# Minibinder mutations against a bacterial pyridoxamine 5'-phosphate oxidase N-terminal domain-containing protein

Target sequence: MPSRRKTIELTDSEIDEYLASSHTLIIVSNGHSGFPHPMPMWYYADANRNCYCTTFAKSQKVKNWKRDPRASLLIESGEEYAELKGLVVYAQTEIVEDQEIVTETLVNINAKGRSLTKEQREKLKESVGGTASKRVVLKFIPQRFISWDHSKLGGRY

Starting binder: DWLEEFLEEMADELTDGFRVMLALLPILVPDNMTKEERRELVEELMGEYRDLFRRALELLEFLLKRQ

The predicted pose of the binder on its target:
Amino acid sequence: MPSRRKTIELTDSEIDEYLASSHTLIIVSNGHSGFPHPMPMWYYADANRNCYCTTFAKSQKVKNWKRDPRASLLIESGEEYAELKGLVVYAQTEIVEDQEIVTETLVNINAKGRSLTKEQREKLKESVGGTASKRVVLKFIPQRFISWDHSKLGGRY
Amino acid sequence: DWLEEFLEEMADELTDGFRVMLALLPILVPDNMTKEERRELVEELMGEYRDLFRRALELLEFLLKRQ
Repeated sequence: MPSRRKTIELTDSEIDEYLASSHTLIIVSNGHSGFPHPMPMWYYADANRNCYCTTFAKSQKVKNWKRDPRASLLIESGEEYAELKGLVVYAQTEIVEDQEIVTETLVNINAKGRSLTKEQREKLKESVGGTASKRVVLKFIPQRFISWDHSKLGGRY
Repeated sequence: DWLEEFLEEMADELTDGFRVMLALLPILVPDNMTKEERRELVEELMGEYRDLFRRALELLEFLLKRQ
């Protein structure tokens, strides 16, 4: 018999949809003293559910992930109890310094949810070049998903 | 101190997010966009930034209560 928790879990297709449609990801690193260091970030997700952010190379979160690559990621939405929806991702963090990859990731993040023409994409790529020079890519490779969608409770709380 | 470091890092990310939003607007505007369509695009971009900003403020409020 499935537990109530499994009844409200997101399916694989719902996870993919949630990752594609959301804009803000809470990324959590292990801080210097072991305390979590959370940061809201815009992100992009690929077909394998890897999540990508760009951030300043000299930031505390980058120092944290160089020391300990384990990450917790959170997407959540809803205001009423019956609407609450969330996804926690436990992941390993890869730091990518290649400037072409940083630039491409910035473009993908900012194009999320939009269909850009080739010309628009090239203009965006040019406009973010200065920003890219100080940044790295955080690639989050998922290991485990925990999810909930209270709309699946059917009014049973 | 970790709080000052966190606040500075959050401020940097929010500032860059706003700068990118402003840069994105002229790239997304076609030559024949109406005034109404432009307003809708601005509202869309503002909504995306507002969500990021709200989440940052929620985290800050939580962290300040622990001090």

All structures and binding effects described here are computed predictions, and none has been measured.

## The R114 edge and the H37–P40 stretch

L41F changes a leucine in the binder's second helix that has no lasting contact with the target. Per the model, it probably lowers affinity. The phenylalanine only grazes target R114, which loses its contact with binder L28 and its salt bridge with binder E44. The ring may displace the arginine while offering little in return. The starting design remains the incumbent, the best design so far.

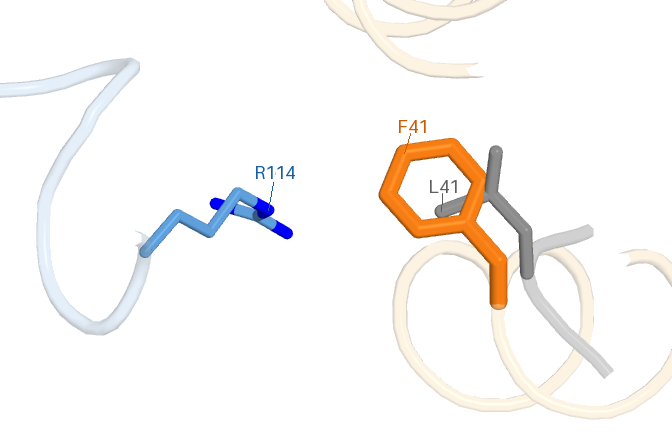
L41F beside target R114, with the old side chain in gray, the new one in orange and target residues in blue. Only one of the repeated predictions is pictured each time, with dashes for its possible hydrogen bonds; the discussion ignores those that don't recur across predictions.

M10R+L24M alters the first helix, where M10 rests against target M39 and L24 against target L124. Adding the pair should make binding much weaker. The mutant cannot be placed on the target with confidence, so its contacts are unknown. A charge at a hydrophobic contact is a plausible cause, but L24M may contribute. Neither mutation is kept.

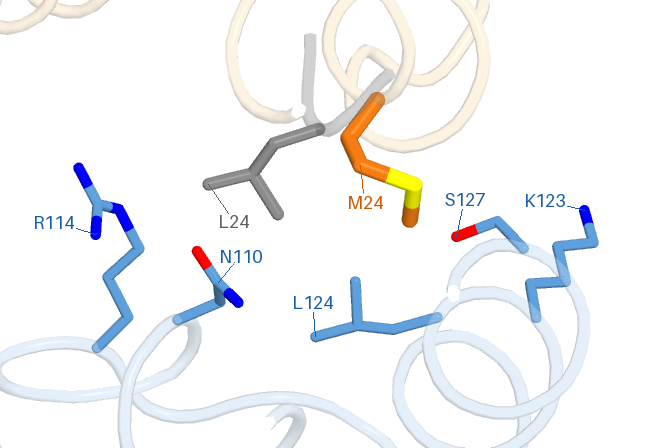
L24M laid onto the incumbent's pose, near target N110, R114, K123, L124 and S127.

F6W enlarges a first-helix ring that lies against target H37 and M39. It is expected to raise affinity. The tryptophan keeps the M39 contact and hydrogen-bonds to the backbone of target P38. Binder M10 and R55 now reach target P40, and binder E48 forms a backbone hydrogen bond with target W42. The gain likely comes from the indole NH, a donor that phenylalanine lacks. This mutant becomes the incumbent.

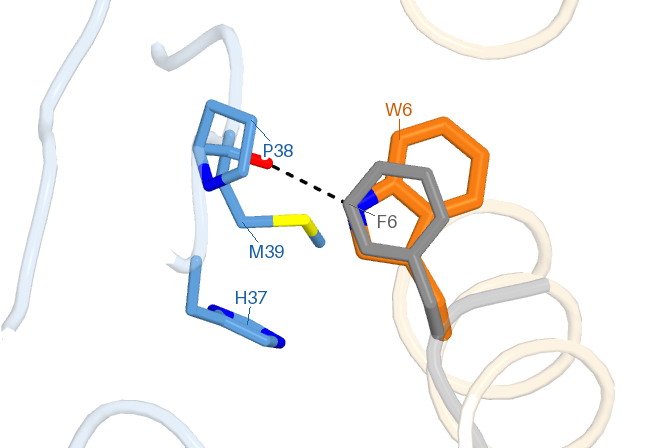
F6W with target H37, P38 and M39.

## The surface around P40, M41 and R135

D16N+L52Q replaces a first-helix aspartate that forms a salt bridge with target R135 and a second-helix leucine seated on target P40, M41 and W42. The model suggests that affinity drops. N16 merely brushes target T131 and R135, while Q52 hydrogen-bonds to the P40 backbone and touches W42 but leaves M41. Binder E13 and Y49 also lose contact with target F56 and W42, respectively. Either the missing charge or the more polar side chain at 52 could be responsible, and the pair is dropped.

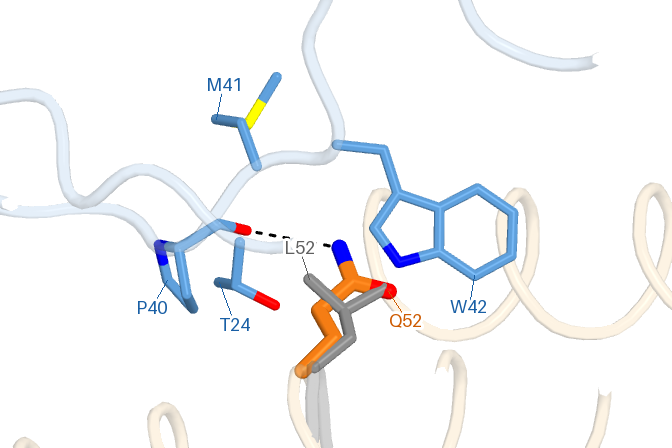
L52Q with target T24, P40, M41 and W42.

R55A+L59V trims the second helix. R55 lies across target T24, I26 and P40 and holds target E76 by a salt bridge and a hydrogen bond to its backbone, while L59 covers target P38, M39 and P40. With both mutations, predicted binding is about the same. A55 retains only P40, V59 retains only P38, and binder D51 loses its hydrogen bond to target T24. The contacts do not explain why these losses cost so little. The incumbent stays.

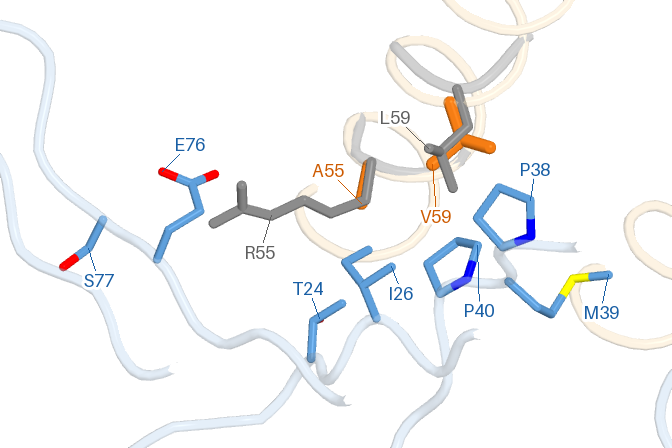
R55A+L59V with target T24, I26, P38, M39, P40 and E76.

E13R+E48T removes a glutamate from each helix. E13 forms salt bridges with target K61 and R135, hydrogen-bonds to T55 and touches M41 and F56. E48 touches target H23, pairs with R114 and has the backbone hydrogen bond to W42. The mutations are expected to lower affinity sharply, and no reliable bound arrangement emerges. An arginine between K61 and R135 would likely turn attraction into repulsion, though the effect of E48T cannot be separated out. The mutant is discarded.

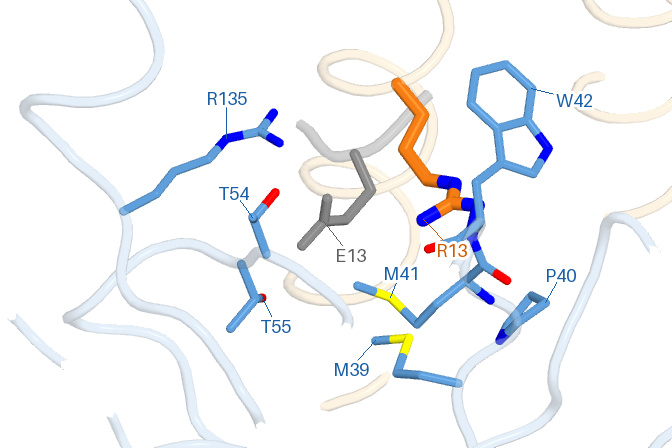
E13R near target M39, P40, M41, W42, T55 and R135.

E13K+E48D revisits the same glutamates, the partners of target K61 and R135 and of target R114. Per the model, affinity probably falls a long way, and the placement is again uncertain. Position 48 stays acidic this time, which points toward the positive charge at 13 as the shared problem, without proving it. The incumbent is unchanged.

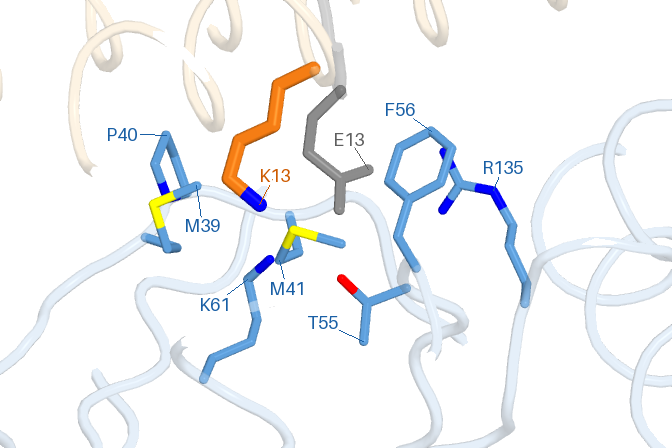
E13K laid onto the incumbent's pose, near target M41, T55, F56, K61 and R135.

M10N+R66I changes the methionine lying on target M39 and P40, along with a second-helix arginine that skims target F35. Adding these mutations should weaken binding greatly. The model finds no trustworthy position for the mutant, which is set aside. Since R66 contributes little contact, the likelier cause is the loss of a hydrophobic side chain at 10, as with M10R, although neither substitution is tested alone.

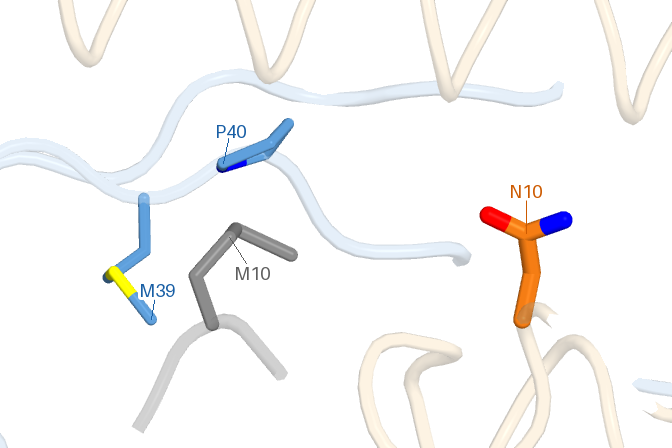
M10N laid onto the incumbent's pose, beside target M39 and P40.

## The periphery

W2E+E5D alters the start of the first helix, where W2 touches target F35 and E5 touches target Q60. The pair is expected to leave affinity essentially intact. E2 hydrogen-bonds to target S33, and the shorter D5 makes no persistent contact. These rim positions probably contribute little, or the new bond offsets what is lost. Neither mutation is carried forward.

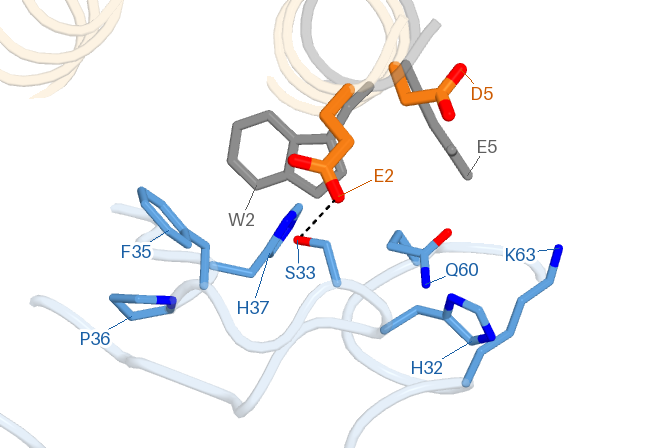
W2E+E5D near target S33, F35, H37 and Q60.

K35D reverses a charge in the second helix at a residue with no stable target contact. It probably does not alter affinity, according to the model. The aspartate also stays clear of the target, presumably too distant for its charge to matter. The incumbent keeps K35.

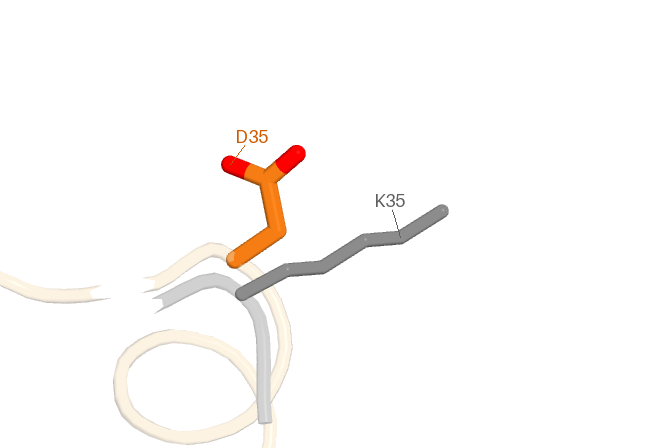
K35D, with no target residue close enough to be drawn.

## The surface facing the second helix

L52K+L59F replaces the leucines that cover target P40, M41 and W42 and target P38, M39 and P40, respectively. Together they should make binding much weaker. K52 retains only W42, F59 touches target I26, P38 and P40, and binder E48 loses its backbone hydrogen bond to W42. Lysine, like glutamine before it, gives up M41, which suggests that leucine suits this nonpolar patch better. The bulk of F59 may also play a part. Both mutations are dropped.

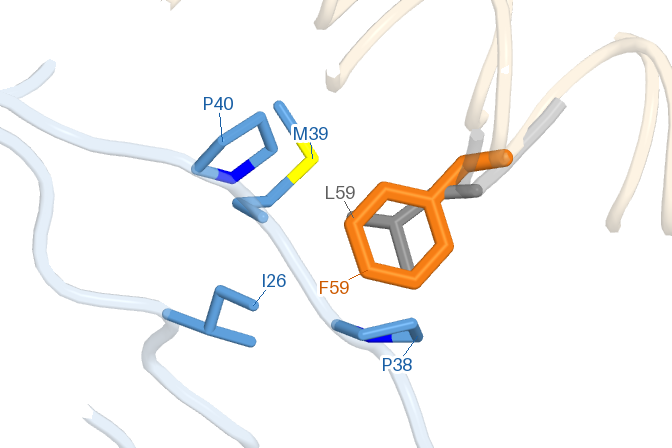
L59F with target I26, P38, M39 and P40.

W2I+E48Y changes the tryptophan on target F35 and the glutamate that engages target H23, W42 and R114. Affinity is expected to stay about where it is. I2 loses touch with the target. Y48 gives up the R114 salt bridge but hydrogen-bonds to H23, lies against H23 and W42, and keeps the backbone bond. An acid therefore seems optional at 48, adding to the suspicion that position 13 drove the earlier losses. The incumbent holds.

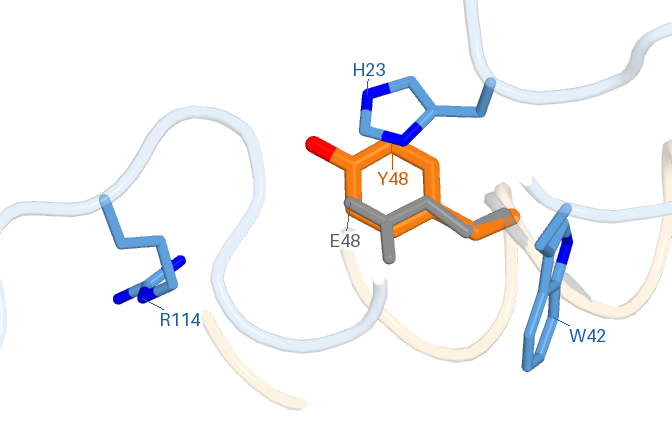
E48Y with target H23, W42 and R114.

Y49N shrinks a second-helix tyrosine that leans on target W42. Per the model, it probably lowers affinity. The asparagine still touches W42, and binder V20 gains contact with target V128, but a small amide likely covers the indole less well than an aromatic ring does. Y49 is retained.

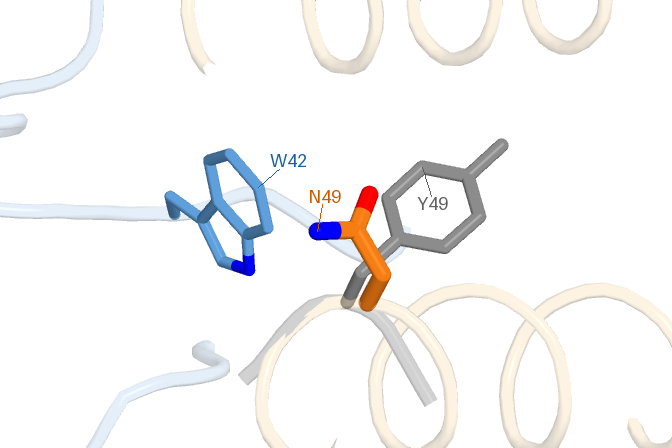
Y49N beside target W42.

R55K swaps the basic residue that spans target T24, I26 and P40 and binds E76. It should make little difference to binding. The lysine keeps the T24 contact and the E76 salt bridge, but loses I26, P40 and the hydrogen bond to the E76 backbone. Since alanine is also tolerated here alongside L59V, the arginine's contacts seem to matter less than they appear to. The incumbent keeps R55.

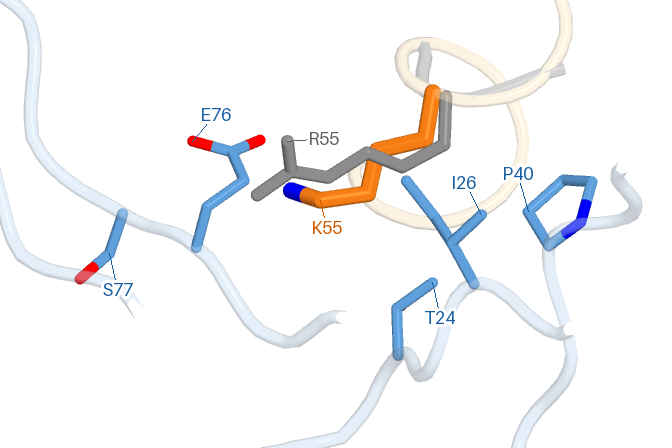
R55K with target T24, I26, P40 and E76.

E48N+F62W changes the glutamate at target H23, W42 and R114, plus a second-helix phenylalanine with no consistent target contact. The pair is expected to raise affinity. N48 keeps the H23 contact and the backbone bond to W42 without the salt bridge, and W62 lightly touches target F35, P36 and P38. Binder E9 also reaches target M39, and binder L24 reaches target N110. The larger ring may extend the interface, but these modest changes do not clearly explain the gain or assign it to either mutation. This mutant becomes the incumbent.

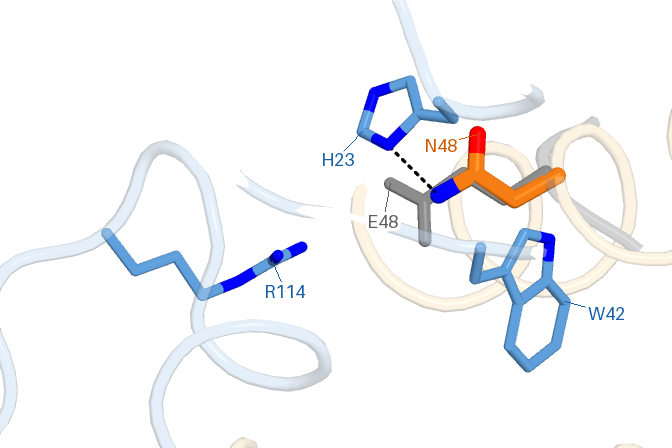
E48N with target H23, W42 and R114.

## The P38–W42 stretch

G17Y+L59V changes a first-helix glycine that scarcely meets target W42 and the leucine now touching target I26, P38, M39 and P40. The model indicates that affinity probably rises. Y17 lies against target M41 and W42 and hydrogen-bonds to the W42 backbone, while binder N48 loses its own bond to W42. V59 keeps only P38, and binder W6 regains target H37. Tyrosine plausibly fills space that glycine leaves empty, and it should favor the helix more, but its effect is not isolated from L59V. Both mutations enter the incumbent.

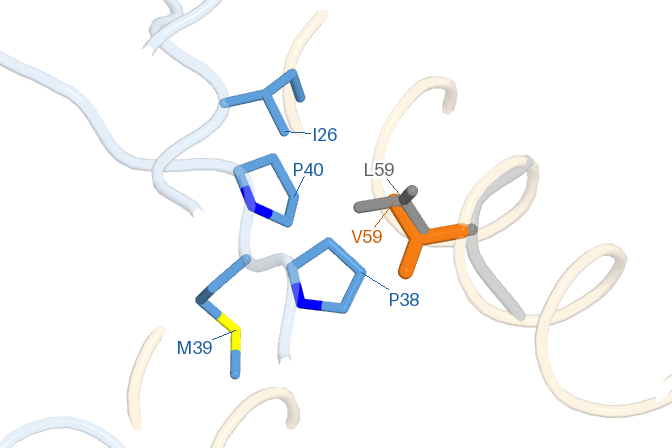
L59V with target I26, P38, M39 and P40.

L52F+R55A replaces the leucine on target P40, M41 and W42 and the arginine on target T24, I26, P40 and E76. Adding the pair should make binding far weaker. F52 touches P40 and W42 and makes a backbone hydrogen bond with T24, but loses M41. A55 touches only I26. In the first helix, W6 loses target H37 and E9 loses target Q60. R55A is tolerated in an earlier mutant, so the likelier cause is a rigid ring that fits poorly at 52, though the surrounding binder has since changed. The mutant is discarded.

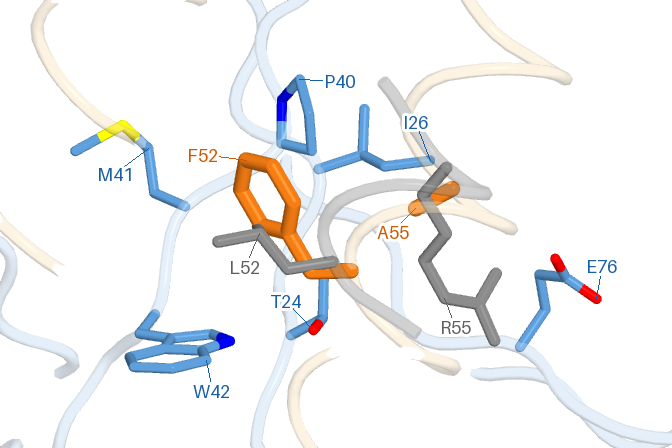
L52F+R55A with target T24, I26, P40, M41, W42 and E76.

## The complete interface

The best design carries F6W+G17Y+E48N+L59V+F62W. Its predicted binding is much stronger than that of the starting binder, and its interface is modelled with confidence.

Final binder: DWLEEWLEEMADELTDYFRVMLALLPILVPDNMTKEERRELVEELMGNYRDLFRRALEVLEWLLKRQ

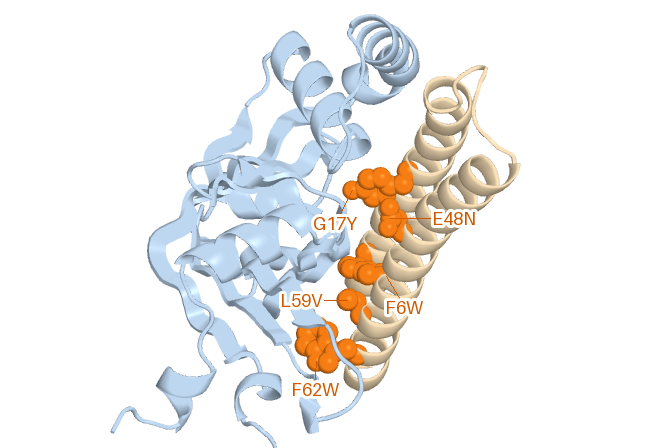
The whole final complex, with the target in pale blue, the binder in pale orange and the side chains that differ from the start as orange spheres.

The predictions favor close hydrophobic coverage of the target's P38–W42 stretch, supplemented by hydrogen bonds to its backbone. Binder W6 and Y17 supply both, and Y49 adds a ring against target W42. Methionine is favored at binder position 10 and leucine at 52. Every replacement at 52 loses target M41 and belongs to a mutant with weaker predicted binding, although these positions are only changed in paired mutations.

The target's basic patch appears to want acids, with binder E13 between target K61 and R135, supported by E9 and D16. At the other end of the interface, binder V20, L24 and I27 provide nonpolar contact with the target's helical surface around N110, L124 and V128, while L28 and E44 hold target R114.

Binder positions 2, 5, 35 and 55 look permissive, position 48 accepts tyrosine or asparagine, valine suffices at 59, and tryptophan at 62 reaches target F35 and P38. The predictions argue against a positive charge at binder position 13, polar or charged side chains at 10 and 52, phenylalanine at 41 or 52, and a small polar residue in place of Y49.